The target is UPF0102 protein BWY60_00855, from the Terrabacteria group.

Target sequence: MKTSAKLLGTIGEQKSCDYLTEDGYEILEKNYRCKFGEIDIIAKKGGLIIFIEVKTRSKNNFCEPEESVNDFKIRHIRNCANYYIQQKELGDYEFNFDVISIIVKDKTMSLKHFRNCNI

Starting nanobody, numbered sequentially along the chain: QVQLVESGGGLVQPGGSLRLSCAASGSTFSNNSRGWYRQAPGKQRELVAHIDPRGSTTYADSVKGRFTISRDNAKNTVYLQMNSLKPEDTAVYYCNERPVDFRGDIWTVKLGSNSWGQGTQVTVSS

Computed backbone of the complex, before any changes:
Amino acid sequence: MKTSAKLLGTIGEQKSCDYLTEDGYEILEKNYRCKFGEIDIIAKKGGLIIFIEVKTRSKNNFCEPEESVNDFKIRHIRNCANYYIQQKELGDYEFNFDVISIIVKDKTMSLKHFRNCNI
Amino acid sequence: QVQLVESGGGLVQPGGSLRLSCAASGSTFSNNSRGWYRQAPGKQRELVAHIDPRGSTTYADSVKGRFTISRDNAKNTVYLQMNSLKPEDTAVYYCNERPVDFRGDIWTVKLGSNSWGQGTQVTVSS
């Protein structure tokens, strides 16, 4: 049975949250939506708030992670992040954008975490 | 397989100090993240302190300023210095290790690769 793109994305987001929690991050939001767009994960580590895009690929659908976030989506993520910062009054924090790529291959999963992306 | 053994727990009065040690043996990695977690009865395991392969540290808000994580790579050991202990710090403390393959800001991990110790009890009571 083929895993649907939606189910694969949901699994990838949960695995990303598990990884982040085990690596010292606090998860603030999952699938945050606002009038400007959506952010897959918002997390905190120390004085840093991180906005995270999650990409999940199977072996047959593999694509390099940094190619998967286009300019249009980047603009929406930025606008949504700025809205979140304003609404939660987070002006005293530093902010990063990260990409997490999860590759599902032969019943195994690996994760690449692209930290501190300029998007 | 990596084996992690915690030590240094015990009974201490409020305001006291303890130093936990976590020695790793077996297949050890030069690039790993190490962490201390704790679990009180009836509660979920929570992060206490974390040190990544580059030496960057993170602390739970409840322990910041009182606890210090450090590592000695020559001894494959990570430490948790716990000062100004409070009754709410009472828990079983576990250490954790995760191998990390990284190049610059790109970090690769195999999910499920964490190793956990068996825990050491810390009790803060008068």

All structures and binding effects here come from computation rather than measurement.

## Methionine at 111

What does L111M do in the binder's CDR3? It is predicted to weaken binding. Like leucine, methionine rests against the target's Lys15, Met109 and Leu111 and keeps a backbone hydrogen bond with Met109. The contacts don't explain the loss, though a more flexible side chain may cost more to hold still.

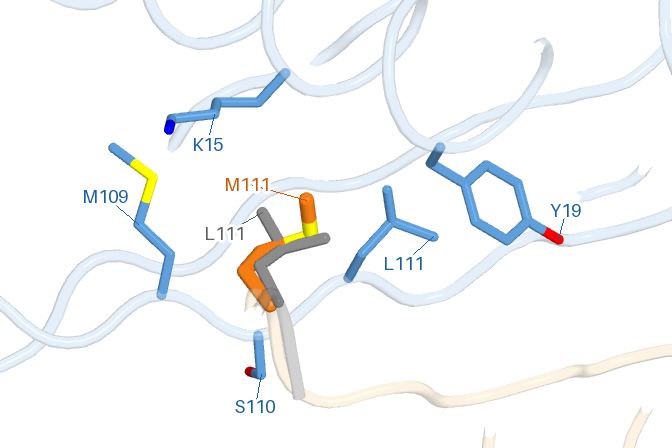
L111M near target Lys15, Met109 and Leu111, with the old side chain gray, the new one orange and target residues blue. The close-ups each come from a single predicted structure, whose polar contacts are dashed; some don't hold up in repeat predictions, and the text doesn't count them.

## Glutamates in CDR3

How does D105E/L111E fare? Predicted affinity is far lower, and the variant cannot be placed reliably. In the incumbent, the best design so far, Asp105 pairs its backbone with target Arg115, while position 111 sits in a largely greasy patch. A charge there is a plausible culprit, but the mutations aren't separated.

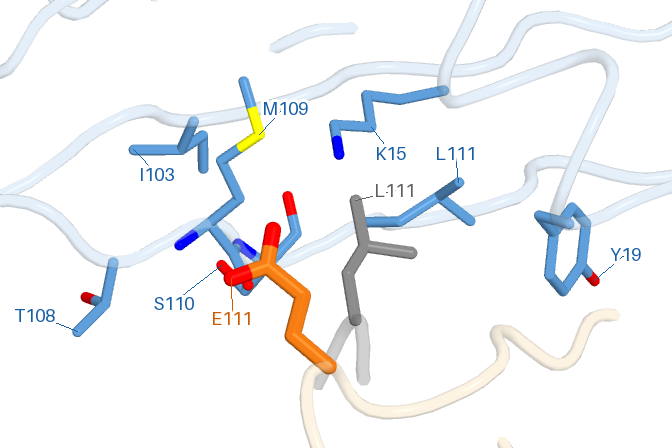
L111E laid onto the incumbent's pose, near target Lys15, Met109 and Leu111.

## Threonine at 106

What happens with I106T? The variant is expected to be a weaker binder. Both residues touch the target's Phe114, but threonine is smaller and carries a hydroxyl, so it probably offers the ring less hydrophobic surface.

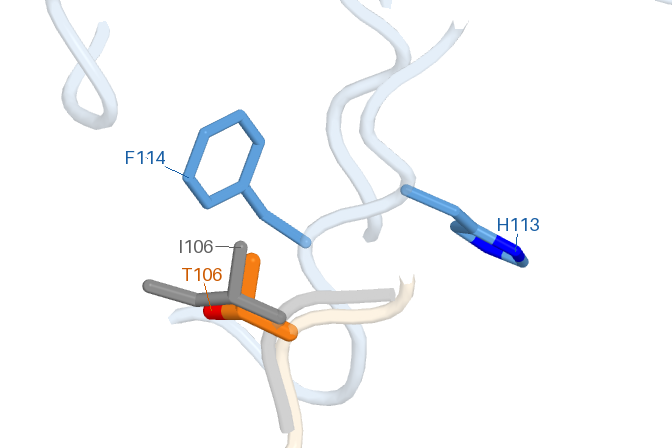
I106T beside target His113 and Phe114.

## Phenylalanine at 106

And I106F? Predicted affinity drops sharply. No dependable binding mode emerges to replace isoleucine's fit against target Phe114. Together with the threonine result, this suggests that the position needs a particular size and shape as well as hydrophobicity.

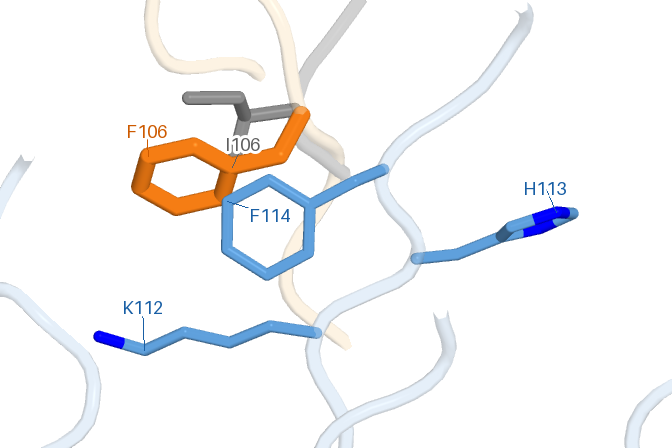
I106F near target Lys112, His113 and Phe114.

## Changes in CDR1 and CDR3

Where does S33G/D105K/W107I/L111K lead? It is predicted to bind much more weakly, and its position on the target is uncertain. The binder's Ser33 only grazes target Asp23, but Asp105 and Trp107 both lean on target Arg115. The variant removes the ring, puts a positive charge near that arginine and adds another at the greasy 111 site. Any of these could contribute.

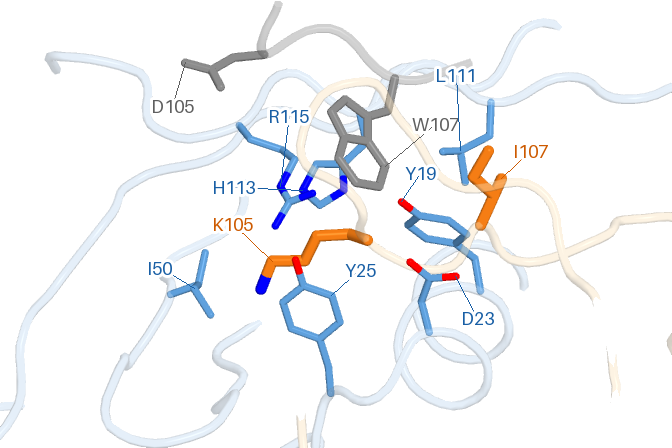
W107I and D105K laid onto the incumbent's pose, near target Tyr19, His113 and Arg115.

## Changes in CDR2 and CDR3

What about H50N/V109L/K110L/N114H? This combination is predicted to be very harmful, and yields no trustworthy complex. In the incumbent, His50 lies against target Asp23 and Gly24, Val109 against target Tyr19 and Leu111, and Asn114 hydrogen-bonds to target Glu22. The binder's Lys110 only brushes target Met109. With so much disturbed at once, the cause is unclear.

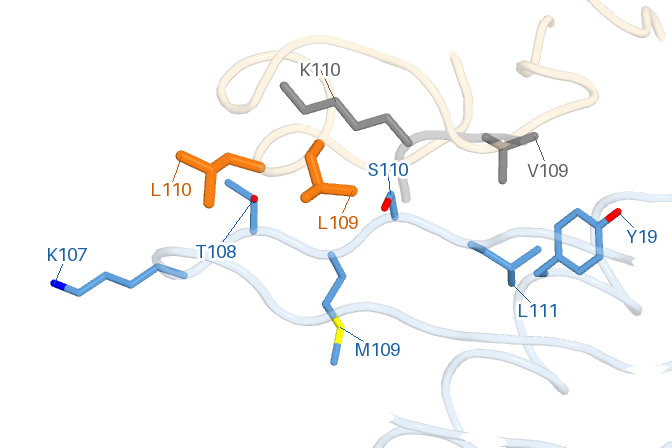
V109L and K110L laid onto the incumbent's pose, near target Tyr19, Met109, Ser110 and Leu111.

## Tyrosine at 107, isoleucine at 110

How does W107Y/K110I compare? It is predicted to bind more tightly and becomes the incumbent. The binder's Tyr107 preserves tryptophan's backbone bond to target His113 and its contact with Arg115, and adds a hydrogen bond to that arginine. Ile110 settles against target Ser110, where lysine made little contact. Isoleucine also favors an extended backbone, which may suit this stretch as it pairs with a target strand. Either mutation could be responsible.

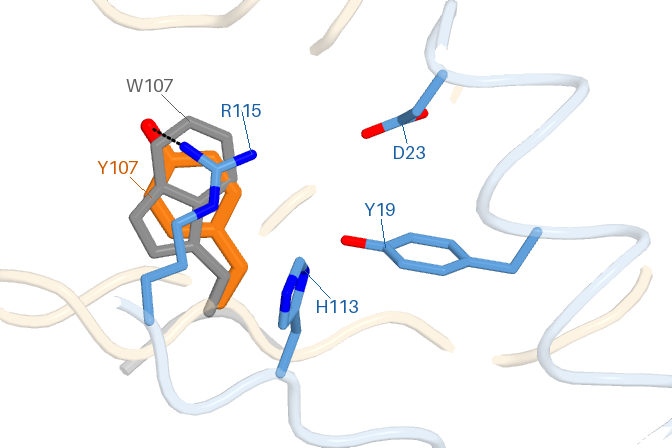
W107Y near target Tyr19, Asp23, His113 and Arg115.

## Isoleucine at 111

Does L111I change anything? Predicted affinity stays about level, and the incumbent keeps its leucine. Isoleucine meets the same target residues, Lys15, Met109 and Leu111, with the backbone bond intact. Given the methionine result, the site seems to prefer a branched hydrocarbon, with some freedom in where it branches.

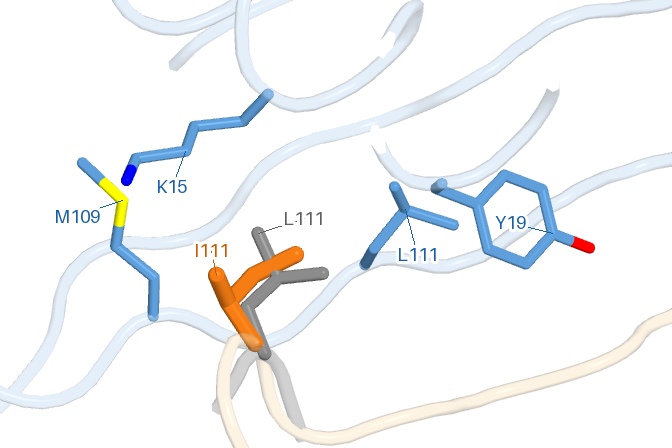
L111I among target Lys15, Tyr19, Met109 and Leu111.

## Asparagine at 50

What does H50N do alone? Predicted affinity decreases steeply. The incumbent's His50, in CDR2, presses against target Asp23 and hydrogen-bonds to it, whereas the shorter asparagine hardly reaches it. The ring's reach and bulk probably matter, and this mutation may account for much of the earlier H50N combination's loss.

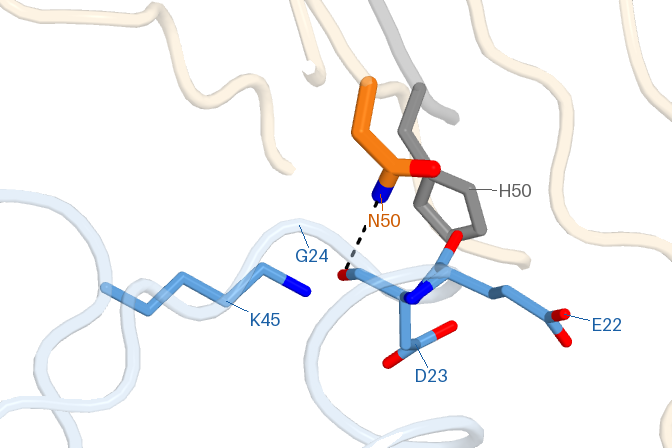
H50N near target Glu22, Asp23, Gly24 and Lys45.

## Positions 50, 98, 107 and 114

What comes of H50W/R98N/Y107Q/N114H? The variant is expected to be a far weaker binder, with no convincing placement. It replaces the binder's His50, Arg98 and Asn114, which engage the target's acidic Glu22 and Asp23, along with the tyrosine against target Arg115. Asparagine cannot reproduce Arg98's salt bridges, a likely cost, though not an isolated one.

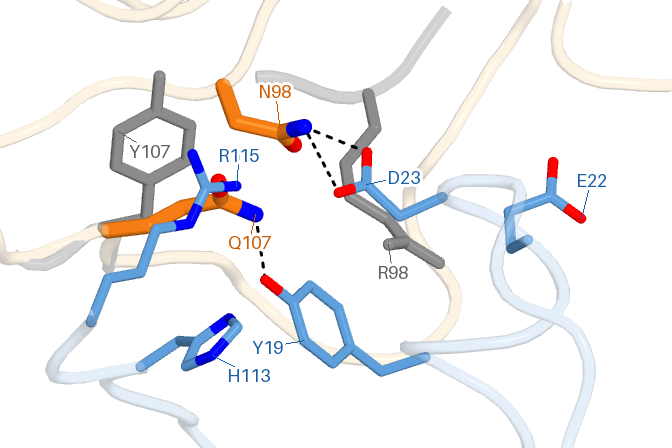
Y107Q and R98N near target Glu22, Asp23, His113 and Arg115.

## Threonine at 105

What is the effect of D105T? It is predicted to be harmless but no real gain, so Asp105 stays. Threonine retains the backbone pairing and contact with target Arg115 and adds a hydrogen bond to its backbone, while the binder's Tyr107 loses its bond to that arginine. These changes may cancel, and a negative charge appears optional here.

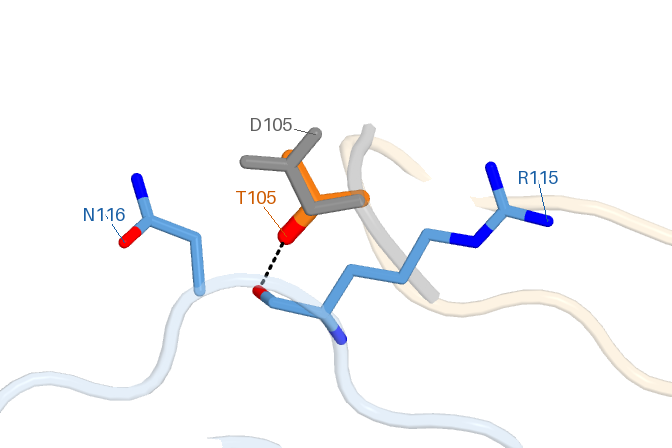
D105T beside target Arg115 and Asn116.

## Tyrosine at 98, glycine at 114

How does R98Y/N114G perform? Its predicted affinity is much lower, and the complex cannot be modelled with confidence. Tyrosine lacks the charge that lets the binder's Arg98 bridge to target Glu22 and Asp23, and glycine has no side chain to meet Glu22. Both variants lacking Arg98 fare badly, though both also alter position 114.

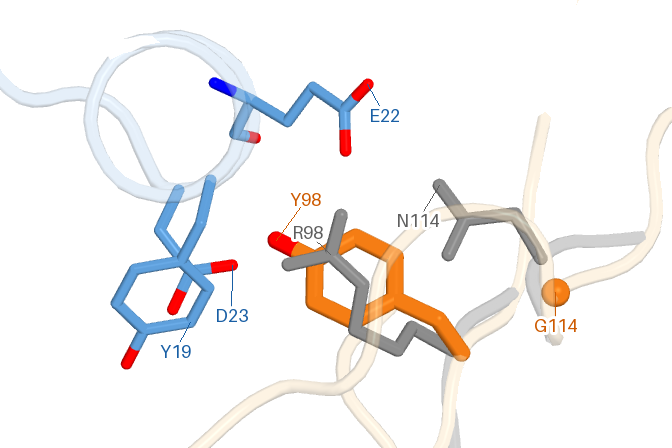
R98Y and N114G laid onto the incumbent's pose, near target Tyr19, Glu22 and Asp23.

## Isoleucine at 114

What does N114I do by itself? Predicted affinity increases, and this variant takes over as the incumbent. Asparagine's hydrogen bond to target Glu22 gives way to nonpolar contact, presumably with the carbon portion of the glutamate. The binder's framework Tyr37 also gains hydrogen bonds to the backbone of target Thr21 and Gly24, and His50 gains contact with Gly24. A snugger fit around the end of this target helix may outweigh the lost bond.

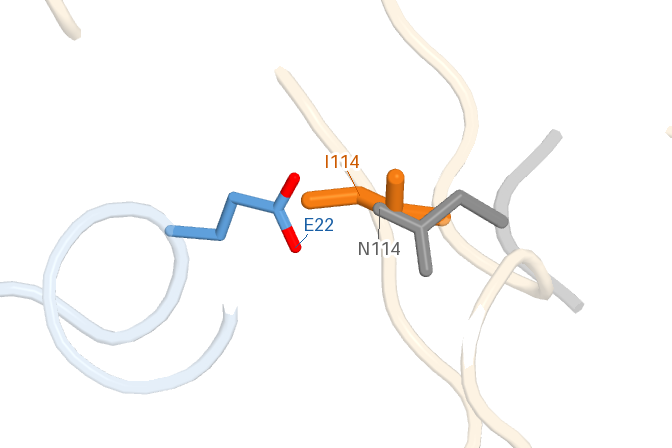
N114I beside target Glu22.

## Changes across the CDRs

What follows from N32T/S33G/T58A/F102Y? The variant is expected to be a stronger binder, and all its mutations are carried forward. The binder's positions 32 and 102 make no lasting target contact before or after, Gly33 gives up a faint touch with target Asp23, and Ala58 meets target Lys45 as threonine did. At Asp23, the binder's Arg98 gains a salt bridge while His50 loses a hydrogen bond. These contacts neither clearly explain the gain nor single out a mutation.

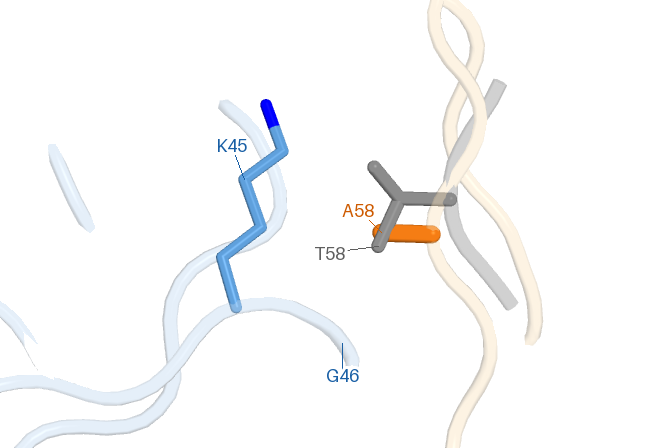
T58A beside target Lys45 and Gly46.

## Aspartate at 110, threonine at 114

And I110D/I114T? It is predicted to bind far more weakly, leaving the incumbent in place. The binder's Asp110 hydrogen-bonds to target Ser110 but loses isoleucine's packing against Thr108 and Ser110. Thr114 still touches target Glu22 and adds a hydrogen bond. Elsewhere, the binder's Tyr37 and Asn96 lose bonds to the backbone of target Gly24 and Glu22, respectively, and its Asp61 approaches the like-charged target Glu26. The new polar contacts apparently fail to compensate, though neither mutation is isolated.

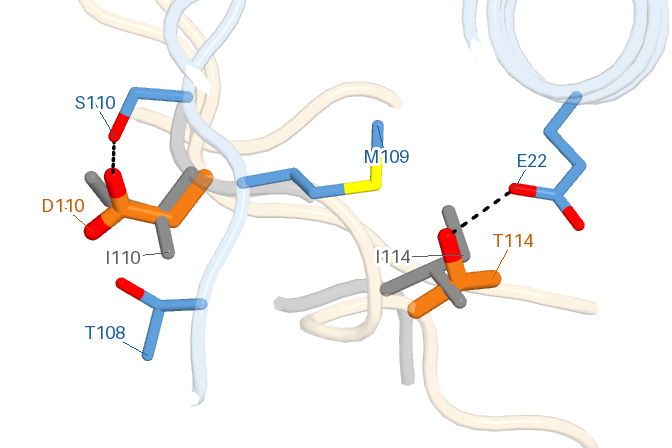
I110D and I114T near target Glu22, Thr108, Met109 and Ser110.

## What this target wants

The best design overall carries N32T/S33G/T58A/F102Y/W107Y/K110I/N114I. It is predicted to bind much more tightly than the starting nanobody, with a confidently modelled interface.

Final sequence: QVQLVESGGGLVQPGGSLRLSCAASGSTFSNTGRGWYRQAPGKQRELVAHIDPRGSTAYADSVKGRFTISRDNAKNTVYLQMNSLKPEDTAVYYCNERPVDYRGDIYTVILGSISWGQGTQVTVSS

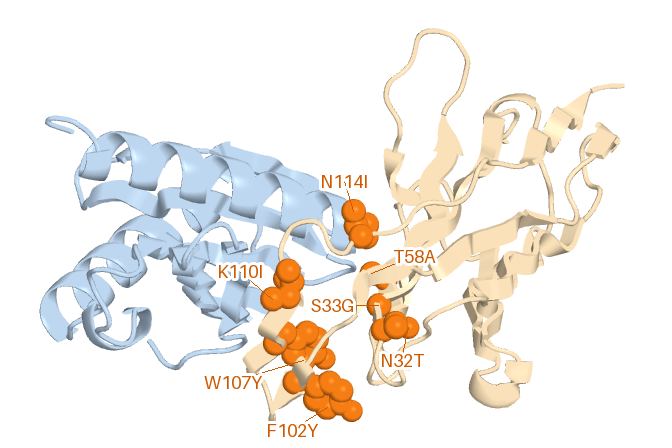
The final complex, with the target pale blue, the binder pale orange and side chains that differ from the start as orange spheres.

The predictions favor a CDR3 that runs along the target's Met109 to Arg115, held by backbone bonds from binder positions 105, 107, 109 and 111. In the binder, they favor isoleucine at 106 and leucine or isoleucine at 111, with Val109 retained against target Tyr19 and Leu111. Tyr107 and Ile110 are favored as a pair, and 105 accepts aspartate or threonine.

Around the target's Glu22, Asp23 and Gly24, the favored binder supplies Arg98 for charge, His50 for close contact, Tyr37 for hydrogen bonds to the backbone and Ile114 for nonpolar packing.

The predictions argue against threonine or phenylalanine at binder position 106, methionine at 111 and asparagine at 50. On evidence from combined mutations only, they also discourage charges at 111, removing Arg98 and swapping the isoleucines at 110 and 114 for polar residues, even ones that add hydrogen bonds.